The target was an ANR family transcriptional regulator from Budvicia aquatica.

Target sequence: MMSQRVLTWSGSNYSELARVAAEKERAHDWVEAITQWEQAAYMAKFPENRAWATARAEACRHRCAQTRRGLT

Starting nanobody (VHH), numbered sequentially along the chain: QVQLQESGGGLVQAGGSLRLSCAASGTSVSKNFVGWYRQAPGKEREFVATIFTAGSTNYADSVKGRFTISRDNAKNTVYLQMNSLKPEDTAVYYCAVIEFDVLYSGGRRDYWGQGTQVTVSS

All structures and binding changes described here were computed, not measured.

## Trial 1: S56F

Binder S56, in CDR2, had no steady contact with the target. After S56F, the binder was predicted to bind tighter, and the variant became the parent. The new ring lay against target E16 and V20, probably burying helix surface that the small, polar serine had left exposed.

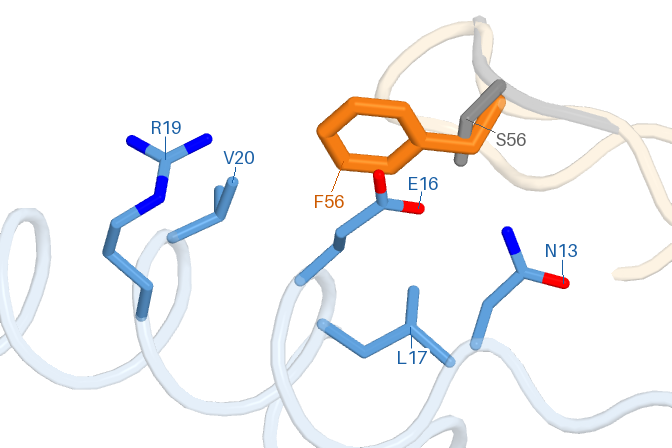
S56F (old side chain gray, new orange) with target N13, E16, L17, R19 and V20 (blue), the old binder overlaid on the new pose. In every panel, a dashed line is a polar contact in that particular model; the text follows the consensus of the predictions, so the two can differ.

## Trial 2: V102E

Binder V102, in CDR3, touched target V31 and hydrogen-bonded through its backbone to target R61. The V102E mutation left predicted affinity about the same and was not kept. Glutamate still touched V31 and formed a salt bridge with target R68. That gain may have been offset by loss of the backbone bond and of contacts from binder F47 to target W9 and binder F100 to target Q39 and Y42.

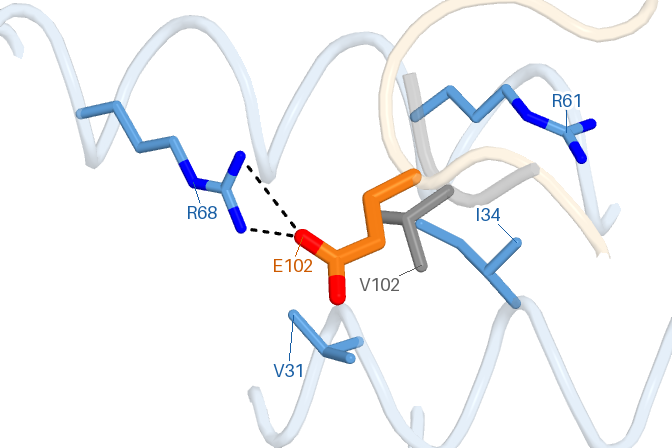
V102E with target V31, I34, R61 and R68.

## Trial 3: F100L

Binder F100, in CDR3, rested against target E38, Q39 and Y42. In the F100L variant, the modelled hold on the target was far weaker, so the parent stood. The binder could not be placed reliably. Leucine is also hydrophobic, which suggested that this site depended on the size or flat face of the ring.

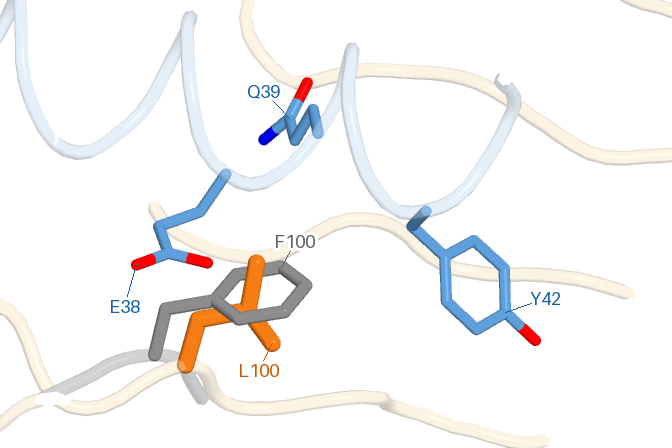
F100L with target E38, Q39 and Y42.

## Trial 4: F52Y, F100H and L103Q

Binder F52, in CDR2, contacted target N13, L17, Q39 and M43. In CDR3, F100 covered target E38, Q39 and Y42, while L103 grazed target R61 and R68. The combined effect of F52Y, F100H and L103Q was to reduce predicted binding sharply, and all were discarded. No dependable binding geometry emerged. Each change added polarity, which may have made burial less favorable, but the trial did not separate their effects.

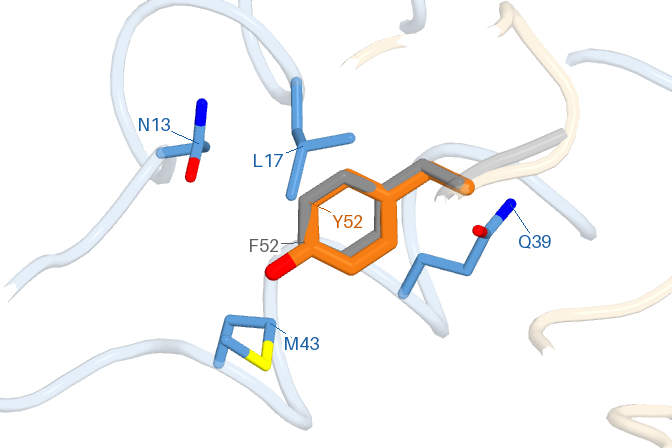
F52Y with target N13, L17, Q39 and M43, the variant overlaid on the parent's pose.

## Trial 5: V102D

Aspartate replaced binder V102, which touched target V31 and made a backbone bond to target R61. After V102D, the binder was expected to bind more loosely, and valine stayed. Like glutamate, aspartate paired with target R68, while the backbone bond and binder F100's contacts with target Q39 and Y42 disappeared. The shorter side chain perhaps held its charge nearer the hydrophobic V31, although the contacts did not clearly explain the difference.

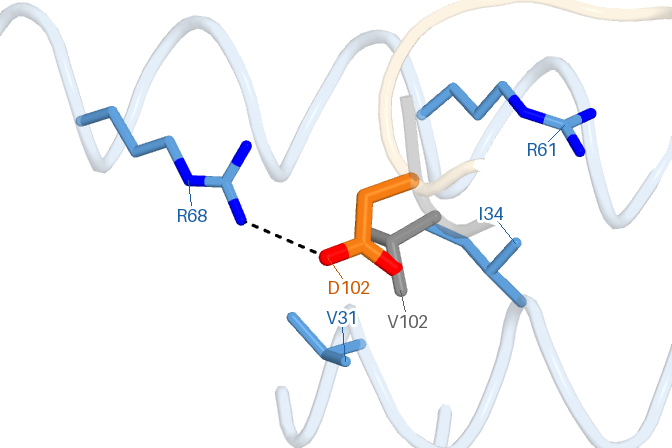
V102D with target V31, I34, R61 and R68.

## Trial 6: I98L

Binder I98, in CDR3, sat against target Y42. The I98L mutation compromised computed affinity and was dropped. Leucine still reached Y42, but the binder shifted. Despite some new contacts, its Y37 lost a hydrogen bond to Y42, and its F52 left target L17 and Q39. The different branching apparently disturbed the fit well beyond the changed residue.

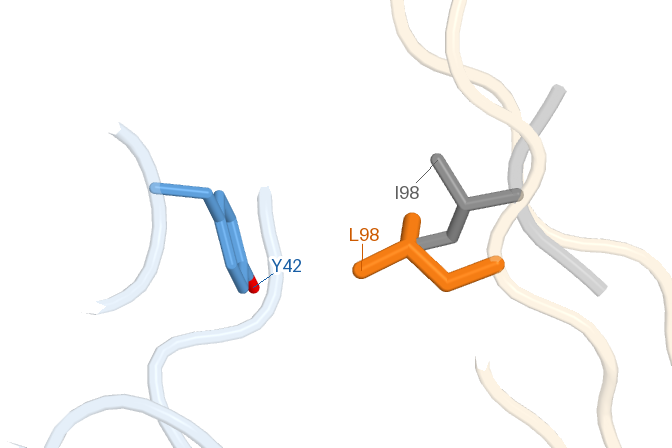
I98L with target Y42.

## Trial 7: F52Y

This change added a hydroxyl to binder F52, whose ring lay among target N13, L17, Q39 and M43. In the F52Y variant, the predicted hold was weaker, and phenylalanine was retained. The binder moved, the ring lost Q39, and binder F47 parted from target W9. The site probably had little room for an extra polar group.

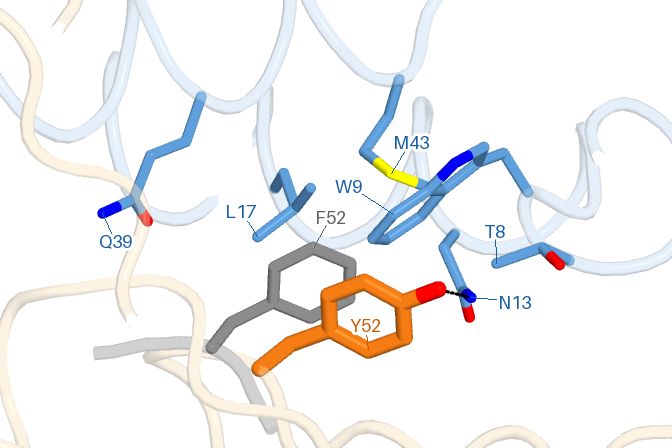
F52Y with target T8, W9, N13, L17, Q39 and M43.

## Trial 8: F100E

Glutamate replaced binder F100, the ring spanning target E38, Q39 and Y42. What F100E did was greatly reduce predicted binding, so it was rejected. The modelled complex was too uncertain to assign contacts. Loss of the ring was the likely cause, possibly compounded by repulsion from E38.

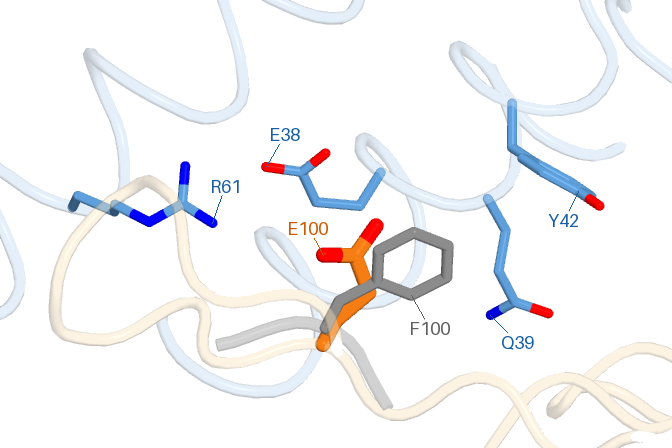
F100E with target E38, Q39, Y42 and R61, the variant overlaid on the parent's pose.

## Trial 9: F100R

Arginine put a positive charge where binder F100 had met target E38, Q39 and Y42. After F100R, the binder was predicted to bind far more loosely, and the parent was unchanged. Its position on the target was unresolved, even with a charge complementary to E38. Since leucine, glutamate and arginine all fared badly, phenylalanine's aromatic shape seemed to matter more than charge or hydrophobicity alone.

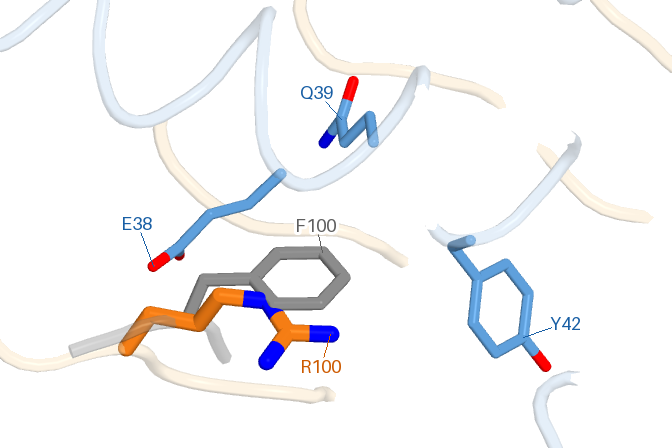
F100R with target E38, Q39 and Y42.

## Trial 10: F33L, D101S and G106R

Binder F33, in CDR1, touched target Y42 and M43. In CDR3, D101 made a backbone hydrogen bond to target R61, and G106 had no lasting contact. Together, F33L, D101S and G106R boosted predicted affinity and were carried forward. L33 touched target Q39 and Y42, S101 kept the backbone bond, and R106 found no steady partner. A better fit at position 33 or a more positive CDR3 near target glutamates could have helped, but no single change could be credited.

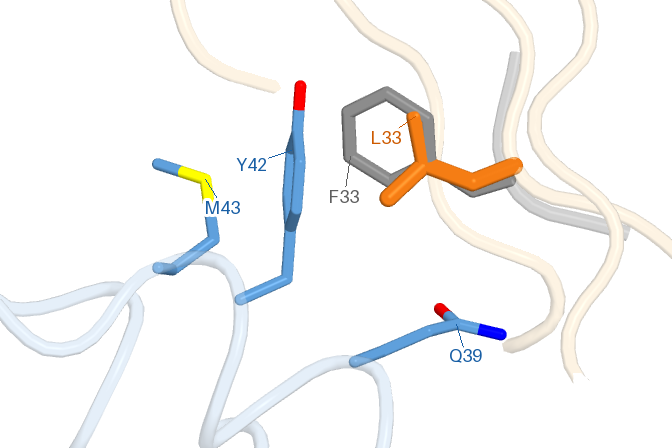
F33L with target Q39, Y42 and M43.

## Trial 11: I98L

Binder I98 still contacted target Y42 in the new parent. In this I98L variant, the computed hold was essentially unchanged, and isoleucine stayed. Leucine maintained the Y42 contact, while binder N58 lost touch with target M43. The shift of trial 6 did not recur, perhaps because the smaller binder L33 left more room around Y42. The cost of a change thus appeared to depend on the surrounding sequence.

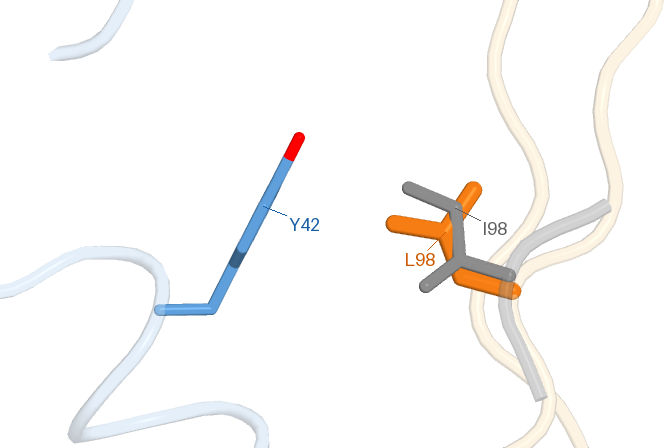
I98L with target Y42.

## Trial 12: L33F, F56Q and I98A

Binder L33 touched target Q39 and Y42, binder F56 covered target E16, L17 and V20, and binder I98 met Y42. The joint effect of L33F, F56Q and I98A was to reduce modelled binding severely, and none was kept. The binder repositioned, with F33 and A98 reaching target W9. Q56 retained only E16, A98 left Y42, and hydrogen bonds to Y42 and Q39 broke. Removing hydrophobic bulk from separate patches probably contributed, though individual effects were not isolated.

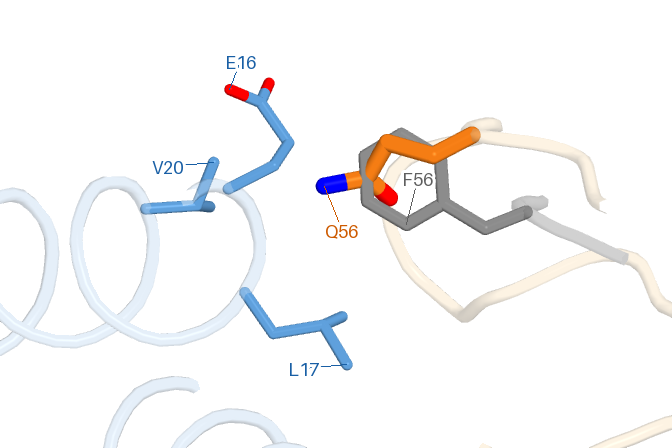
F56Q with target E16, L17 and V20.

## Trial 13: T53I

Binder T53, in CDR2, hydrogen-bonded to target Q36 and Q39 through its side chain, and to Q39 through its backbone. After T53I, the binder was expected to bind more loosely, so threonine remained. Isoleucine kept the backbone bond and lay against target T35, Q36 and Q39. The added surface contact apparently could not replace the hydroxyl's bonds to the glutamine amides.

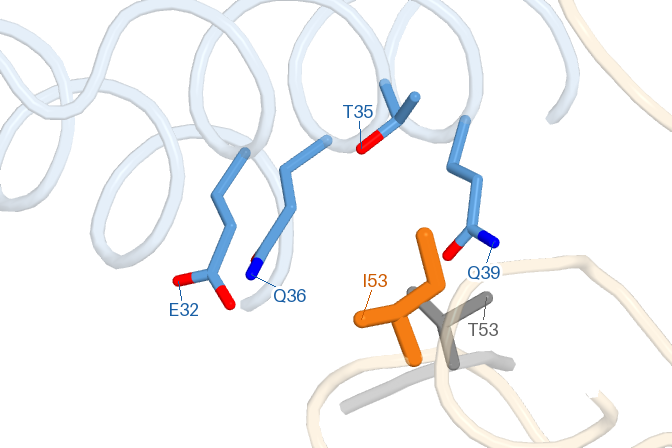
T53I with target E32, T35, Q36 and Q39.

## Trial 14: T50M

Binder T50, in CDR2, had no persistent target contact in the parent. The T50M mutation boosted computed affinity, and the variant became the parent. Methionine reached target W9 and M43, its long, flexible side chain plausibly filling a hydrophobic gap. Binder N58, D61 and K64 also gained hydrogen bonds to target S10. These gains seemed to outweigh the loss of binder Y37's bond to target Y42 and of N58's contact with M43.

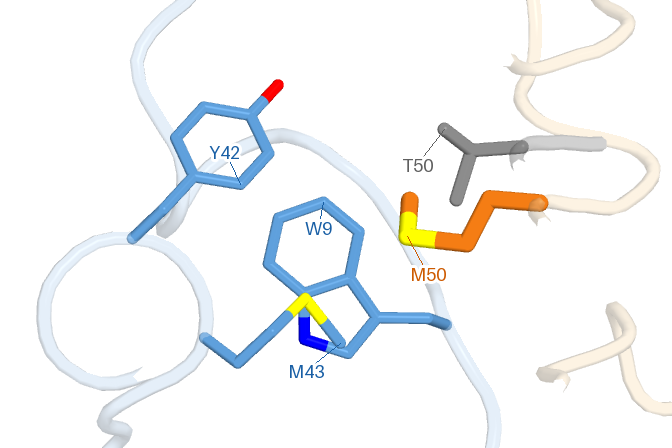
T50M with target W9, Y42 and M43.

## Trial 15: D110V

Binder D110, in CDR3, did not steadily engage the target. In the D110V variant, the predicted hold was about the same, and the change was not adopted. Valine found no partner either, consistent with a position where neither charge nor hydrophobicity mattered much to the interface.

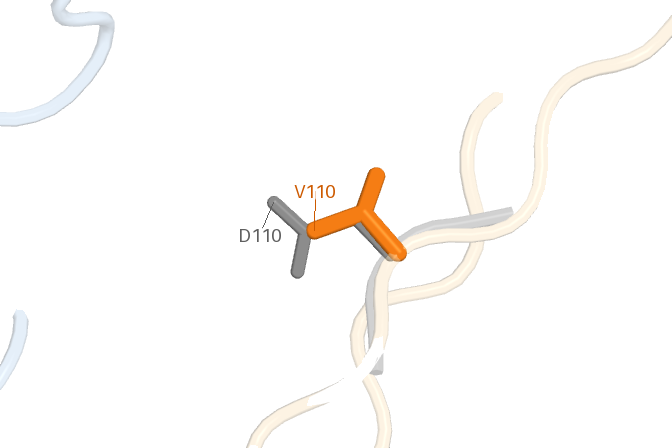
D110V, with no target residue near enough to draw.

## Trial 16: V102I, R109Y and D110V

In CDR3, binder V102 touched target V31 and made a backbone bond to target R61, whereas binder R109 and D110 lacked stable contacts. What V102I, R109Y and D110V did together was leave predicted binding much as it was, so the parent stood. Isoleucine preserved valine's interactions and added target I34, while the other new residues stayed unengaged. The extra contact brought no evident benefit in this combination.

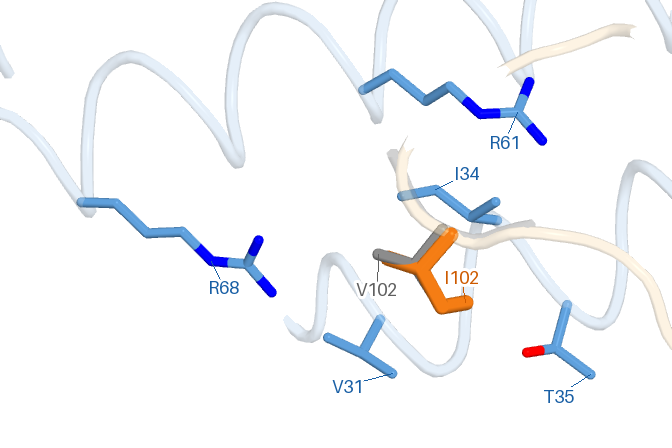
V102I with target V31, I34, T35, R61 and R68.

## Trial 17: S101T

Binder S101 hydrogen-bonded to target R61 through its backbone. After S101T, the binder was modelled as binding more loosely, and serine was kept. That bond survived, binder V102 reached target I34, and binder R106 formed a salt bridge with target E38. However, binder Y104 lost its backbone bond to R61, and binder K64 its bond to target S10. Threonine's branching may have reshaped CDR3 at a cost the new contacts did not repay.

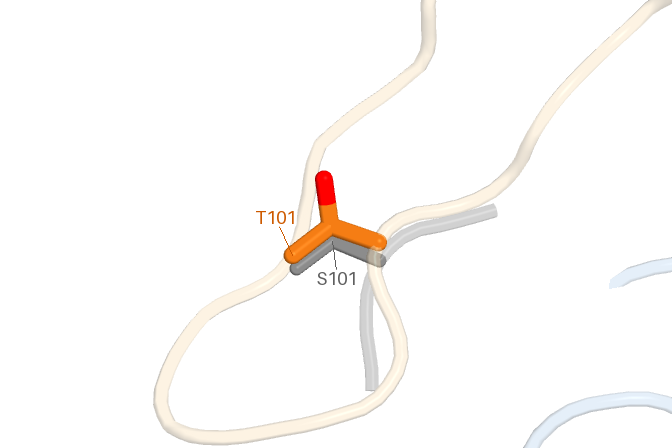
S101T, with no target residue near enough to draw.

## Trial 18: S105Q

Binder S105, in CDR3, only brushed target E58 and R61. The S105Q mutation spared predicted affinity without improving it and was not retained. Glutamine made glancing contact with R61. Binder V102 again reached target I34, and binder R106 again paired with target E38, suggesting that these interactions added little overall.

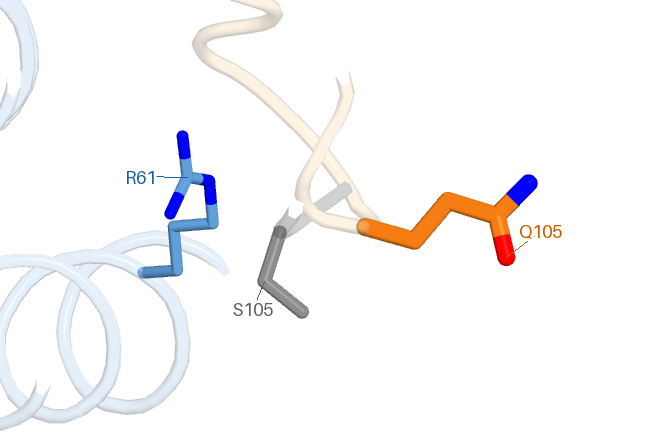
S105Q with target R61, the old binder overlaid on the new pose.

## Final design and target preferences

The best design came from trial 14 and carried F33L, T50M, S56F, D101S and G106R. It was predicted to bind far better than the starting nanobody, with a confidently modelled interface.

Final sequence: QVQLQESGGGLVQAGGSLRLSCAASGTSVSKNLVGWYRQAPGKEREFVAMIFTAGFTNYADSVKGRFTISRDNAKNTVYLQMNSLKPEDTAVYYCAVIEFSVLYSRGRRDYWGQGTQVTVSS

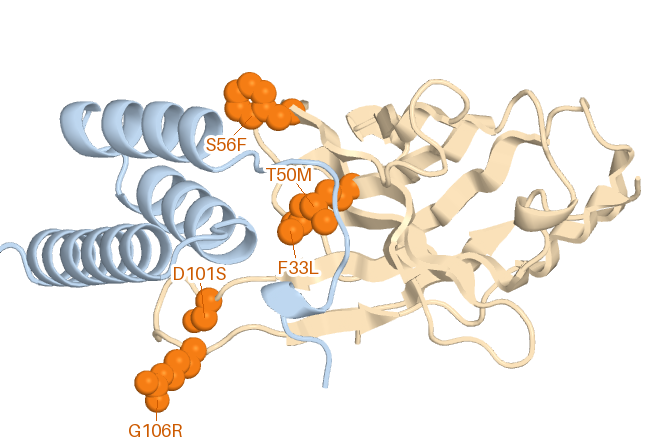
The final complex, with the target pale blue, the binder pale orange and side chains that differ from the start as orange spheres.

The predictions favored broad hydrophobic coverage of the target's helices and W9 loop. This meant phenylalanine at binder position 100 against target E38, Q39 and Y42, at 52 against target N13, L17, Q39 and M43, and at 56 against target E16, L17 and V20. Methionine at binder position 50 suited target W9 and M43, while the binder's aliphatic L33 and I98 flanked target Y42. Both gains traced to single changes came from enlarging small CDR2 residues that had lacked steady contacts.

The favored polar contacts joined the hydroxyl of binder T53 to target Q36 and Q39, the backbone of binder S101, V102 and Y104 to target R61, and binder N58, D61 and K64 to target S10. Serine was preferred to threonine at binder position 101, and valine sufficed at 102.

The predictions argued against replacing binder F100, adding a hydroxyl to F52, removing the one on T53, or placing aspartate at 102. New salt bridges at the edge of the interface brought no net predicted gain, so a design should preserve the aromatic contacts and hydrogen bonds first.